Engineer: The target is a hydrogenase maturation protease from Betaproteobacteria.

Target sequence: MVAARILCIGNRFVGGDDFGPRVYDTLAGMERPADVEIVDGGLAGLNLLRFLEDGRPVVFVDAVSGFASIGEITVIDGDTVARQTNGSFGHEAGLPFLLSVLPAVVDNPPPRIRLVGCEGGASDGAVLDAARLSLQLALEAG

Starting minibinder: SIEEDLRRYFELAIEALRKIREKEKGLDDEAFDKAEKYMEKVYEKVLENREGKTLEELQEILFEEFVEAVLAILN

Computed backbone of the complex, before any changes:
Amino acid sequence: MVAARILCIGNRFVGGDDFGPRVYDTLAGMERPADVEIVDGGLAGLNLLRFLEDGRPVVFVDAVSGFASIGEITVIDGDTVARQTNGSFGHEAGLPFLLSVLPAVVDNPPPRIRLVGCEGGASDGAVLDAARLSLQLALEAG
Amino acid sequence: SIEEDLRRYFELAIEALRKIREKEKGLDDEAFDKAEKYMEKVYEKVLENREGKTLEELQEILFEEFVEAVLAILN
């Protein structure tokens, strides 16, 4: 039974949009509870809905723009993400749209959602810090 | 296959439109009908032009058009 999920978002082959995939690879190599599911989510789209339907907490990991200084890790609440209307998250029609329609497209109340983001290019140290923070947030919610 | 996976993704888009329709009382039923027909046409076009594209590229096209269709209804 999954207690929480970490969904890593981005394009592995595009510099500046590979933060999520790098965090995914880091998490995959870490010890973690078996009930915390780590997902390589690719680009945010309808493929993610199945991970958002059971009410379990979700931590997204994605590159951000306009939230912090270059290279900094930030935690953004899901409601704040849903209110964004520009390209703050690496894709024009990605995560903000999905989260904004989530209450309408899933039958259960939406899960608790937070996002761990990195502004601009992330160092290996920032990637490791984001992986640890994402896991910490997932465990606290579970 | 790519065709099967693309059809499943299209079905997710249609199911999402229908759920939005059920939850958004008082909105224009004609607009939702048009959006479904539009997405059907987009799906057919994406299938027809699938050669040389990955499943991810095809799904991205469908998602972007789905987003535009929903925004046109809600705005």

Analyst: All structures and binding effects discussed here are computed, not measured.

Engineer: What does Y to K at position 9, in the binder's first helix, do?

Analyst: It is predicted to diminish binding greatly. Y9 lies against target L46 and hydrogen bonds to its backbone, whereas the lysine design cannot be placed reliably on the target. A flexible, charged chain is probably a poor substitute for a ring that offers both a nonpolar face and a hydroxyl. The starting design remains our reference, the best so far.

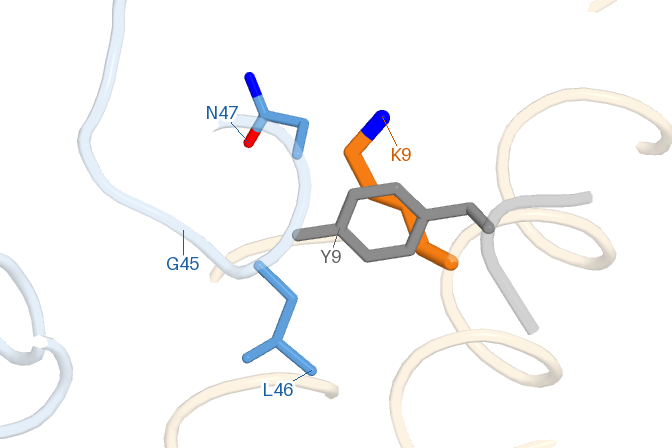
Y to K at position 9, with the old side chain in gray, the new one in orange and target G45, L46 and N47 in blue. Each close-up shows one of several predicted models, with close polar atoms joined by dashes; some don't hold up in repeat predictions, and the text doesn't count them.

Engineer: How about L to F at position 71, in the third helix?

Analyst: The replacement is predicted to be neutral. L71 touches target F97, while the phenylalanine finds no lasting partner, suggesting that this particular contact contributes little. Leucine stays.

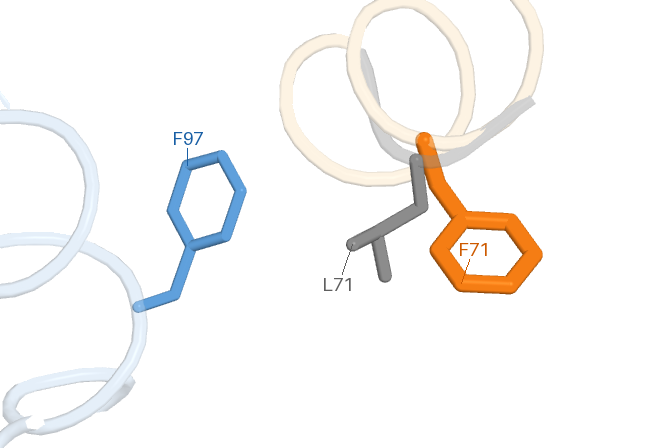
L to F at position 71, beside target F97.

Engineer: And R to K at position 7, in the first helix?

Analyst: That design ranks about level with the reference, so R7 is retained. Neither side chain engages the target consistently, and the positive charge is conserved.

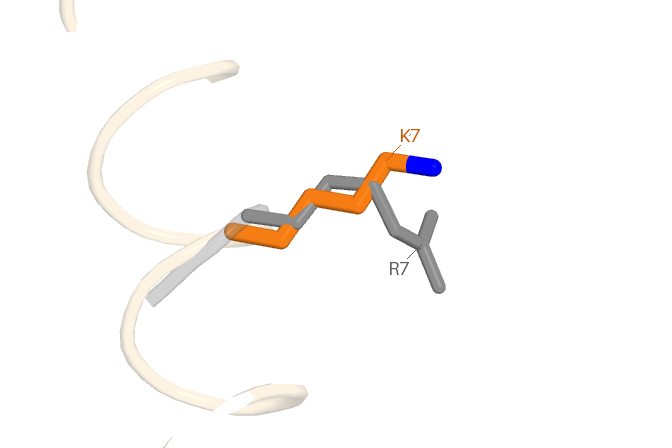
R to K at position 7, with no target residue near enough to draw.

Engineer: What happens with A to L at position 13 together with F to L at position 63?

Analyst: The pair ranks far worse and is dropped. Binder A13 only grazes target L46, while F63, on the third helix, covers target G45, L46 and A93. With both leucines, no dependable bound arrangement emerges. Losing the ring or crowding position 13 could be responsible, but this design cannot separate the two.

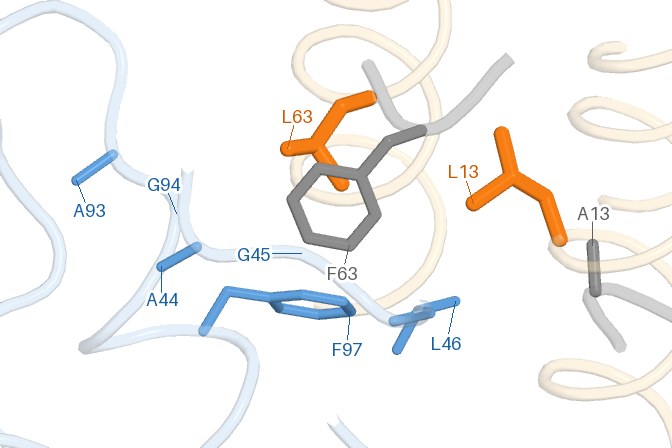
F to L at position 63 and A to L at position 13, with target residues including G45, L46, A93 and F97.

Engineer: What about A to V at position 13 with E to D at position 60?

Analyst: Together they are predicted to be beneficial, and this becomes the reference. V13 rests on target L46 and D60 on target L43, residues their predecessors merely brushed. Elsewhere, binder Y9, I20 and F63 gain contacts with target N47, V101 and G94, respectively. A slightly larger nonpolar group and a shorter acid may let the helices settle more snugly, though neither replacement can be credited alone.

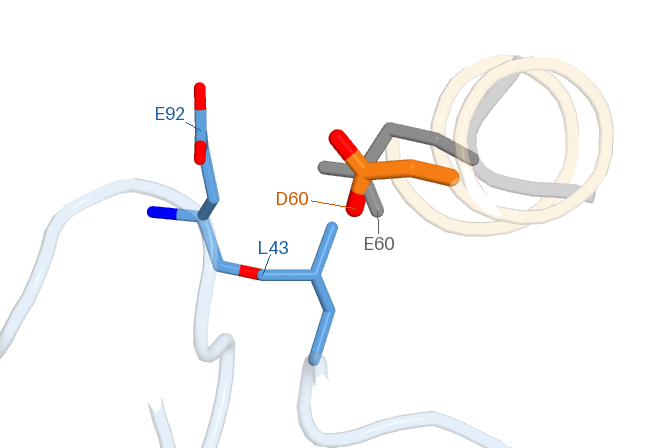
E to D at position 60, near target L43 and E92.

Engineer: From there, how does F to N at position 63 fare?

Analyst: It is predicted to bind worse, so F63 stays. The ring lies over target G45, L46 and G94. Asparagine instead hydrogen bonds to the backbone of target A93, which binder V67 now touches too. Glycines leave room for a broad ring to approach the backbone, and a small polar group apparently cannot make up for that coverage.

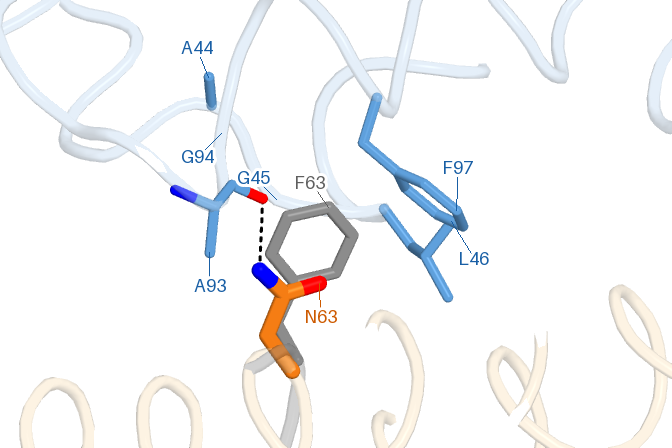
F to N at position 63, among target residues including G45, L46, A93 and G94.

Engineer: Take A to E at position 31, in the second helix, with D to Q at position 60.

Analyst: In silico, the combination roughly ties with the reference and is not adopted. Position 31 has no persistent target contact either way, and glutamine at 60 meets target L43 as aspartate does. A negative charge there seems unnecessary in this design.

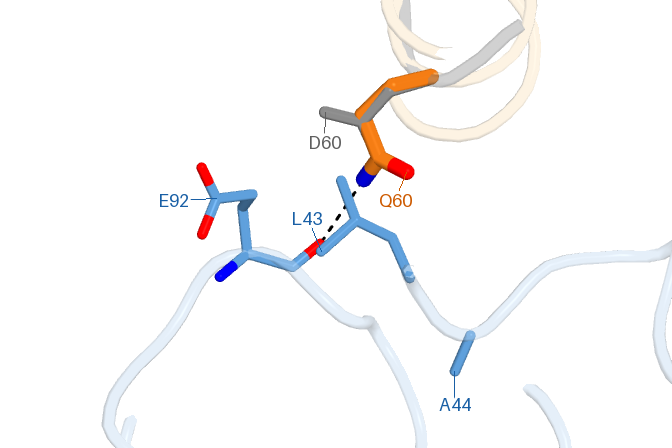
D to Q at position 60, with target L43, A44 and E92.

Engineer: What comes of V to R at position 67, in the third helix?

Analyst: It is predicted to boost binding greatly, giving a new reference. Like valine, arginine leans on target F97. Binder F63 also gains a contact with target A44, while binder E64 comes close to target E92, a potentially repulsive pairing. Arginine can lay its long chain and positive tip against an aromatic ring, and it might offset the nearby acids. That is an inference, as the contacts alone do not explain so large a gain.

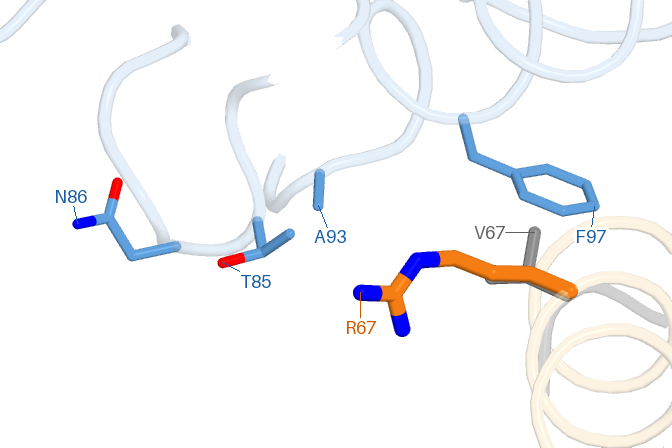
V to R at position 67, with target T85, N86, A93 and F97.

Engineer: And E to T at position 15, in the first helix?

Analyst: Predicted binding is essentially unchanged. Neither residue holds a contact with the target, which probably explains why removing the charge matters little. The reference keeps E15.

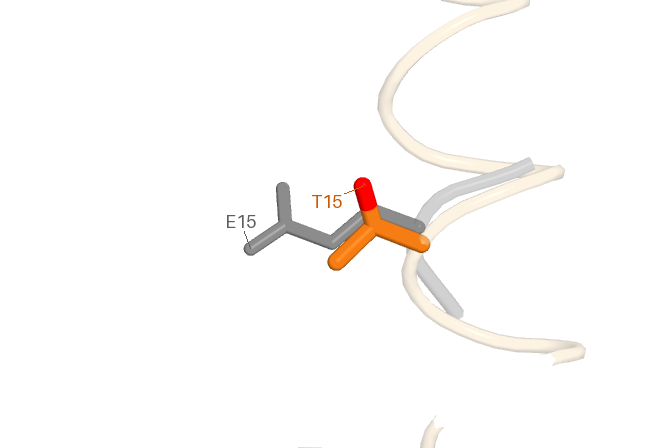
E to T at position 15, with no target residue close enough to show.

Engineer: How does D to V at position 60 compare?

Analyst: It underperforms in silico, and D60 is kept. In the current reference, aspartate touches target L43 and H91 and hydrogen bonds to the histidine. Valine retains only L43, and binder F63 loses target A44. Since valine's side chain cannot hydrogen bond and glutamine is tolerated in an earlier design, this spot may suit polar groups.

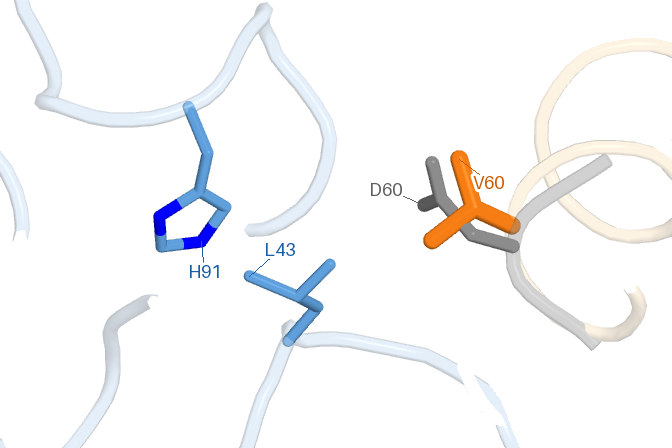
D to V at position 60, next to target L43 and H91.

Engineer: What is the effect of F to Q at position 66, in the third helix?

Analyst: The replacement is predicted to be strongly deleterious and is discarded. F66 bridges target L46 and F97, while glutamine only skims them, and binder L71 loses its contact with F97 as well. A large nonpolar ring seems important for filling the space between those hydrophobic target residues.

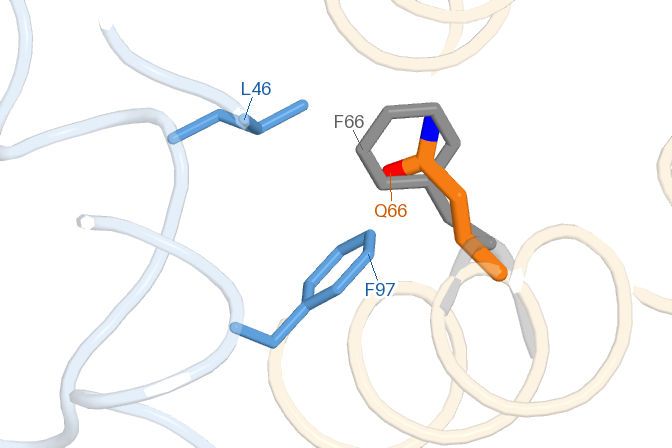
F to Q at position 66, with target L46 and F97.

Engineer: What about F to V at position 63?

Analyst: This design ranks far worse, leaving the reference unchanged. F63 now spans target A44, G45, L46, G94 and F97, and with valine the binder's placement becomes uncertain. Being hydrophobic is evidently not enough. A short, branched side chain offers neither the ring's reach nor the hydrogen bond that may soften the loss with asparagine.

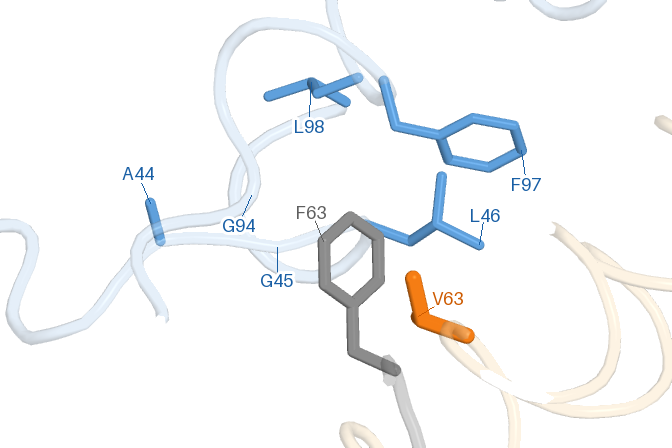
F to V at position 63, with target A44, G45, L46, G94, F97 and L98.

Engineer: Suppose K to V at position 19 comes with R to Y at position 67.

Analyst: That design is predicted to bind far worse, so neither is carried forward. K19, on the first helix, lies along target V105 and hydrogen bonds to its backbone, while R67 sits against target F97. The new design yields no trustworthy complex to inspect. Valine cannot supply that side-chain bond, and both replacements remove a positive charge, so either or both could be at fault.

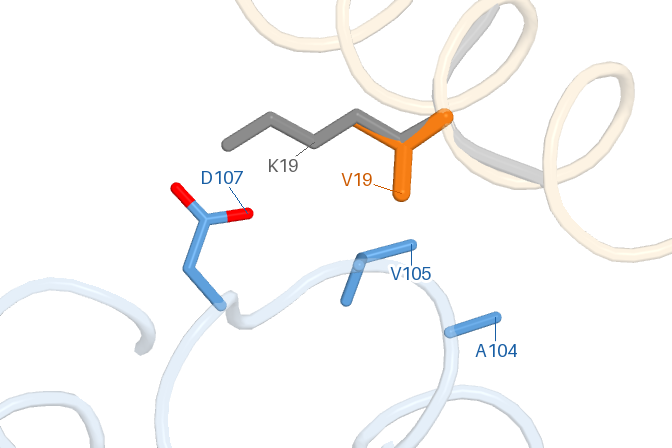
K to V at position 19, with the variant overlaid on the earlier design's pose near target A104, V105 and D107.

Engineer: How does L to R at position 74, near the end of the third helix, turn out?

Analyst: It outperforms the reference in silico and takes its place. Leucine has no regular partner on the target, but arginine hydrogen bonds to both the backbone and the side chain of target S100. Its length and hydrogen-bond donors probably let it extend the interface to polar groups that leucine cannot use.

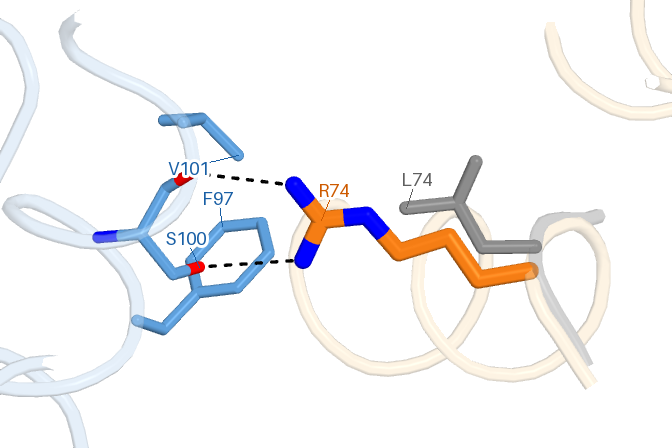
L to R at position 74, with target F97, S100 and V101.

Engineer: And K to I at position 23, in the first helix?

Analyst: It is predicted to diminish binding, so K23 remains. Both residues touch target A104, so the contacts do not explain the drop. Lysine hydrogen bonds to the backbone of target P103 in the starting design, but that bond is absent from the current reference.

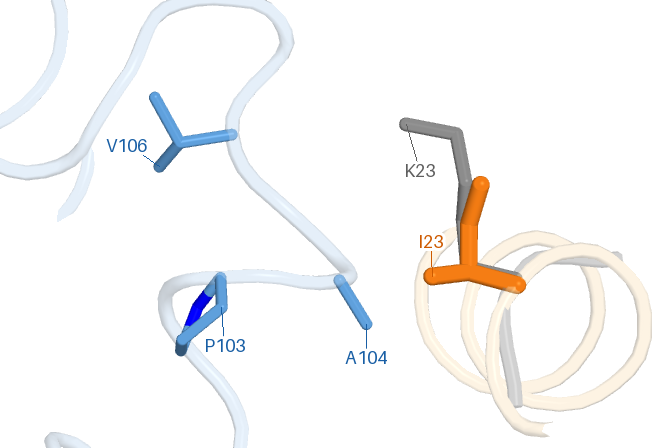
K to I at position 23, near target P103, A104 and V106.

Engineer: What does L to M at position 71 do?

Analyst: It ranks about the same, and leucine is retained. Methionine preserves the nonpolar contact with target F97. Taken with the phenylalanine result, this suggests that the position accepts several hydrophobic shapes.

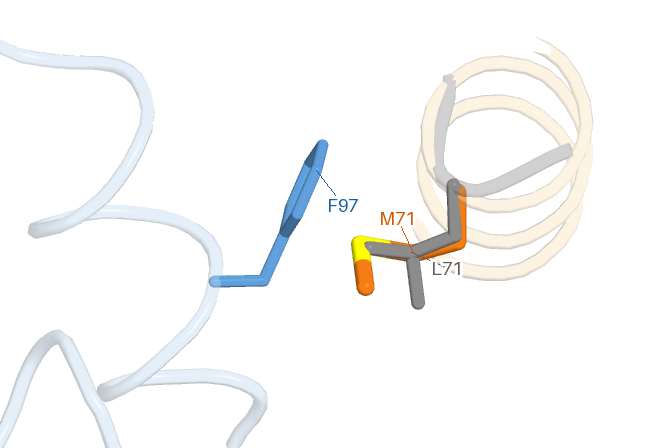
L to M at position 71, beside target F97.

Engineer: How about A to M at position 16, in the first helix?

Analyst: This one is predicted to be neutral and is not taken up. Alanine scarcely reaches target L46 and V105, whereas methionine presses against both and against target L49. Binder Q59 gains a hydrogen bond to target N47, but binder F63 loses its contact with target L98. The changes may cancel, so added contacts need not mean a better design.

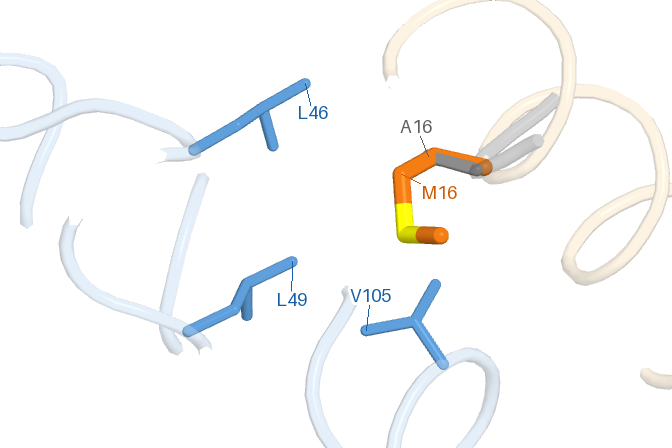
A to M at position 16, with target L46, L49 and V105.

Engineer: What happens with L to F at position 12 plus R to W at position 67?

Analyst: The pair underperforms badly in silico, and the reference stands. Binder L12 adjoins target L46, and R67 meets target A93 and F97. With the two aromatic residues, no bound position is modelled with confidence. Crowding or the loss of arginine's charge could explain this, but neither replacement appears on its own.

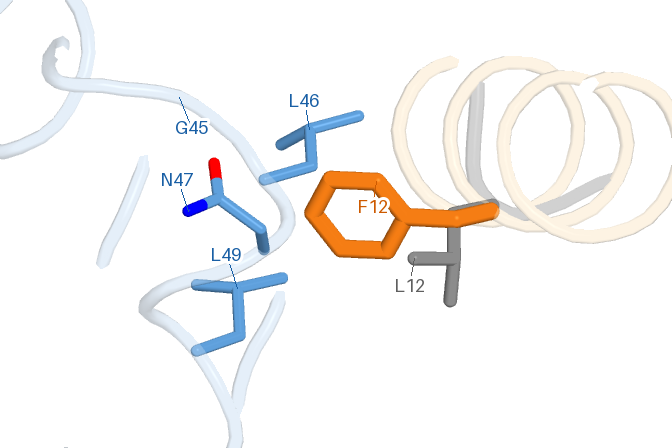
L to F at position 12, with the variant overlaid on the earlier design's pose near target G45, L46, N47 and L49.

Engineer: Which design is best overall?

Analyst: The one combining A to V at position 13, E to D at position 60, V to R at position 67 and L to R at position 74. It ranks far better than the start, and its interface is predicted with confidence.

Final sequence: SIEEDLRRYFELVIEALRKIREKEKGLDDEAFDKAEKYMEKVYEKVLENREGKTLEELQDILFEEFREAVLAIRN

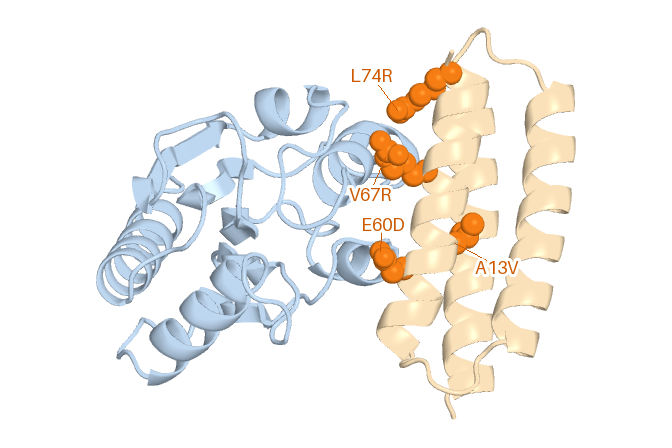
The whole final complex, with the target in pale blue, the binder in pale orange and side chains that differ from the start as orange spheres.

Engineer: So what does this target want from a binder?

Analyst: The predictions favor hydrophobic coverage of target L46 and F97 by the binder's first and third helices. Aromatic Y9, F63 and F66 have the clearest support, with Y9 also supplying a backbone hydrogen bond. Aliphatic L12, V13, V70 and L71 fill in around them, and I20 covers target V101 and V105.

Around that core, they favor polar side chains: arginine at 67 against target F97, arginine at 74 reaching target S100, lysine at 23 beside target A104, and aspartate or glutamine at 60 by target L43. Binder K19 and E56 hydrogen bond to the target backbone, though their individual worth is untested.

They disfavor trading the core rings for smaller or polar side chains, and putting branched nonpolar residues at 23 or 60. Aromatics at 67 and leucine at 13 also call for caution, although the evidence against them comes only from paired replacements.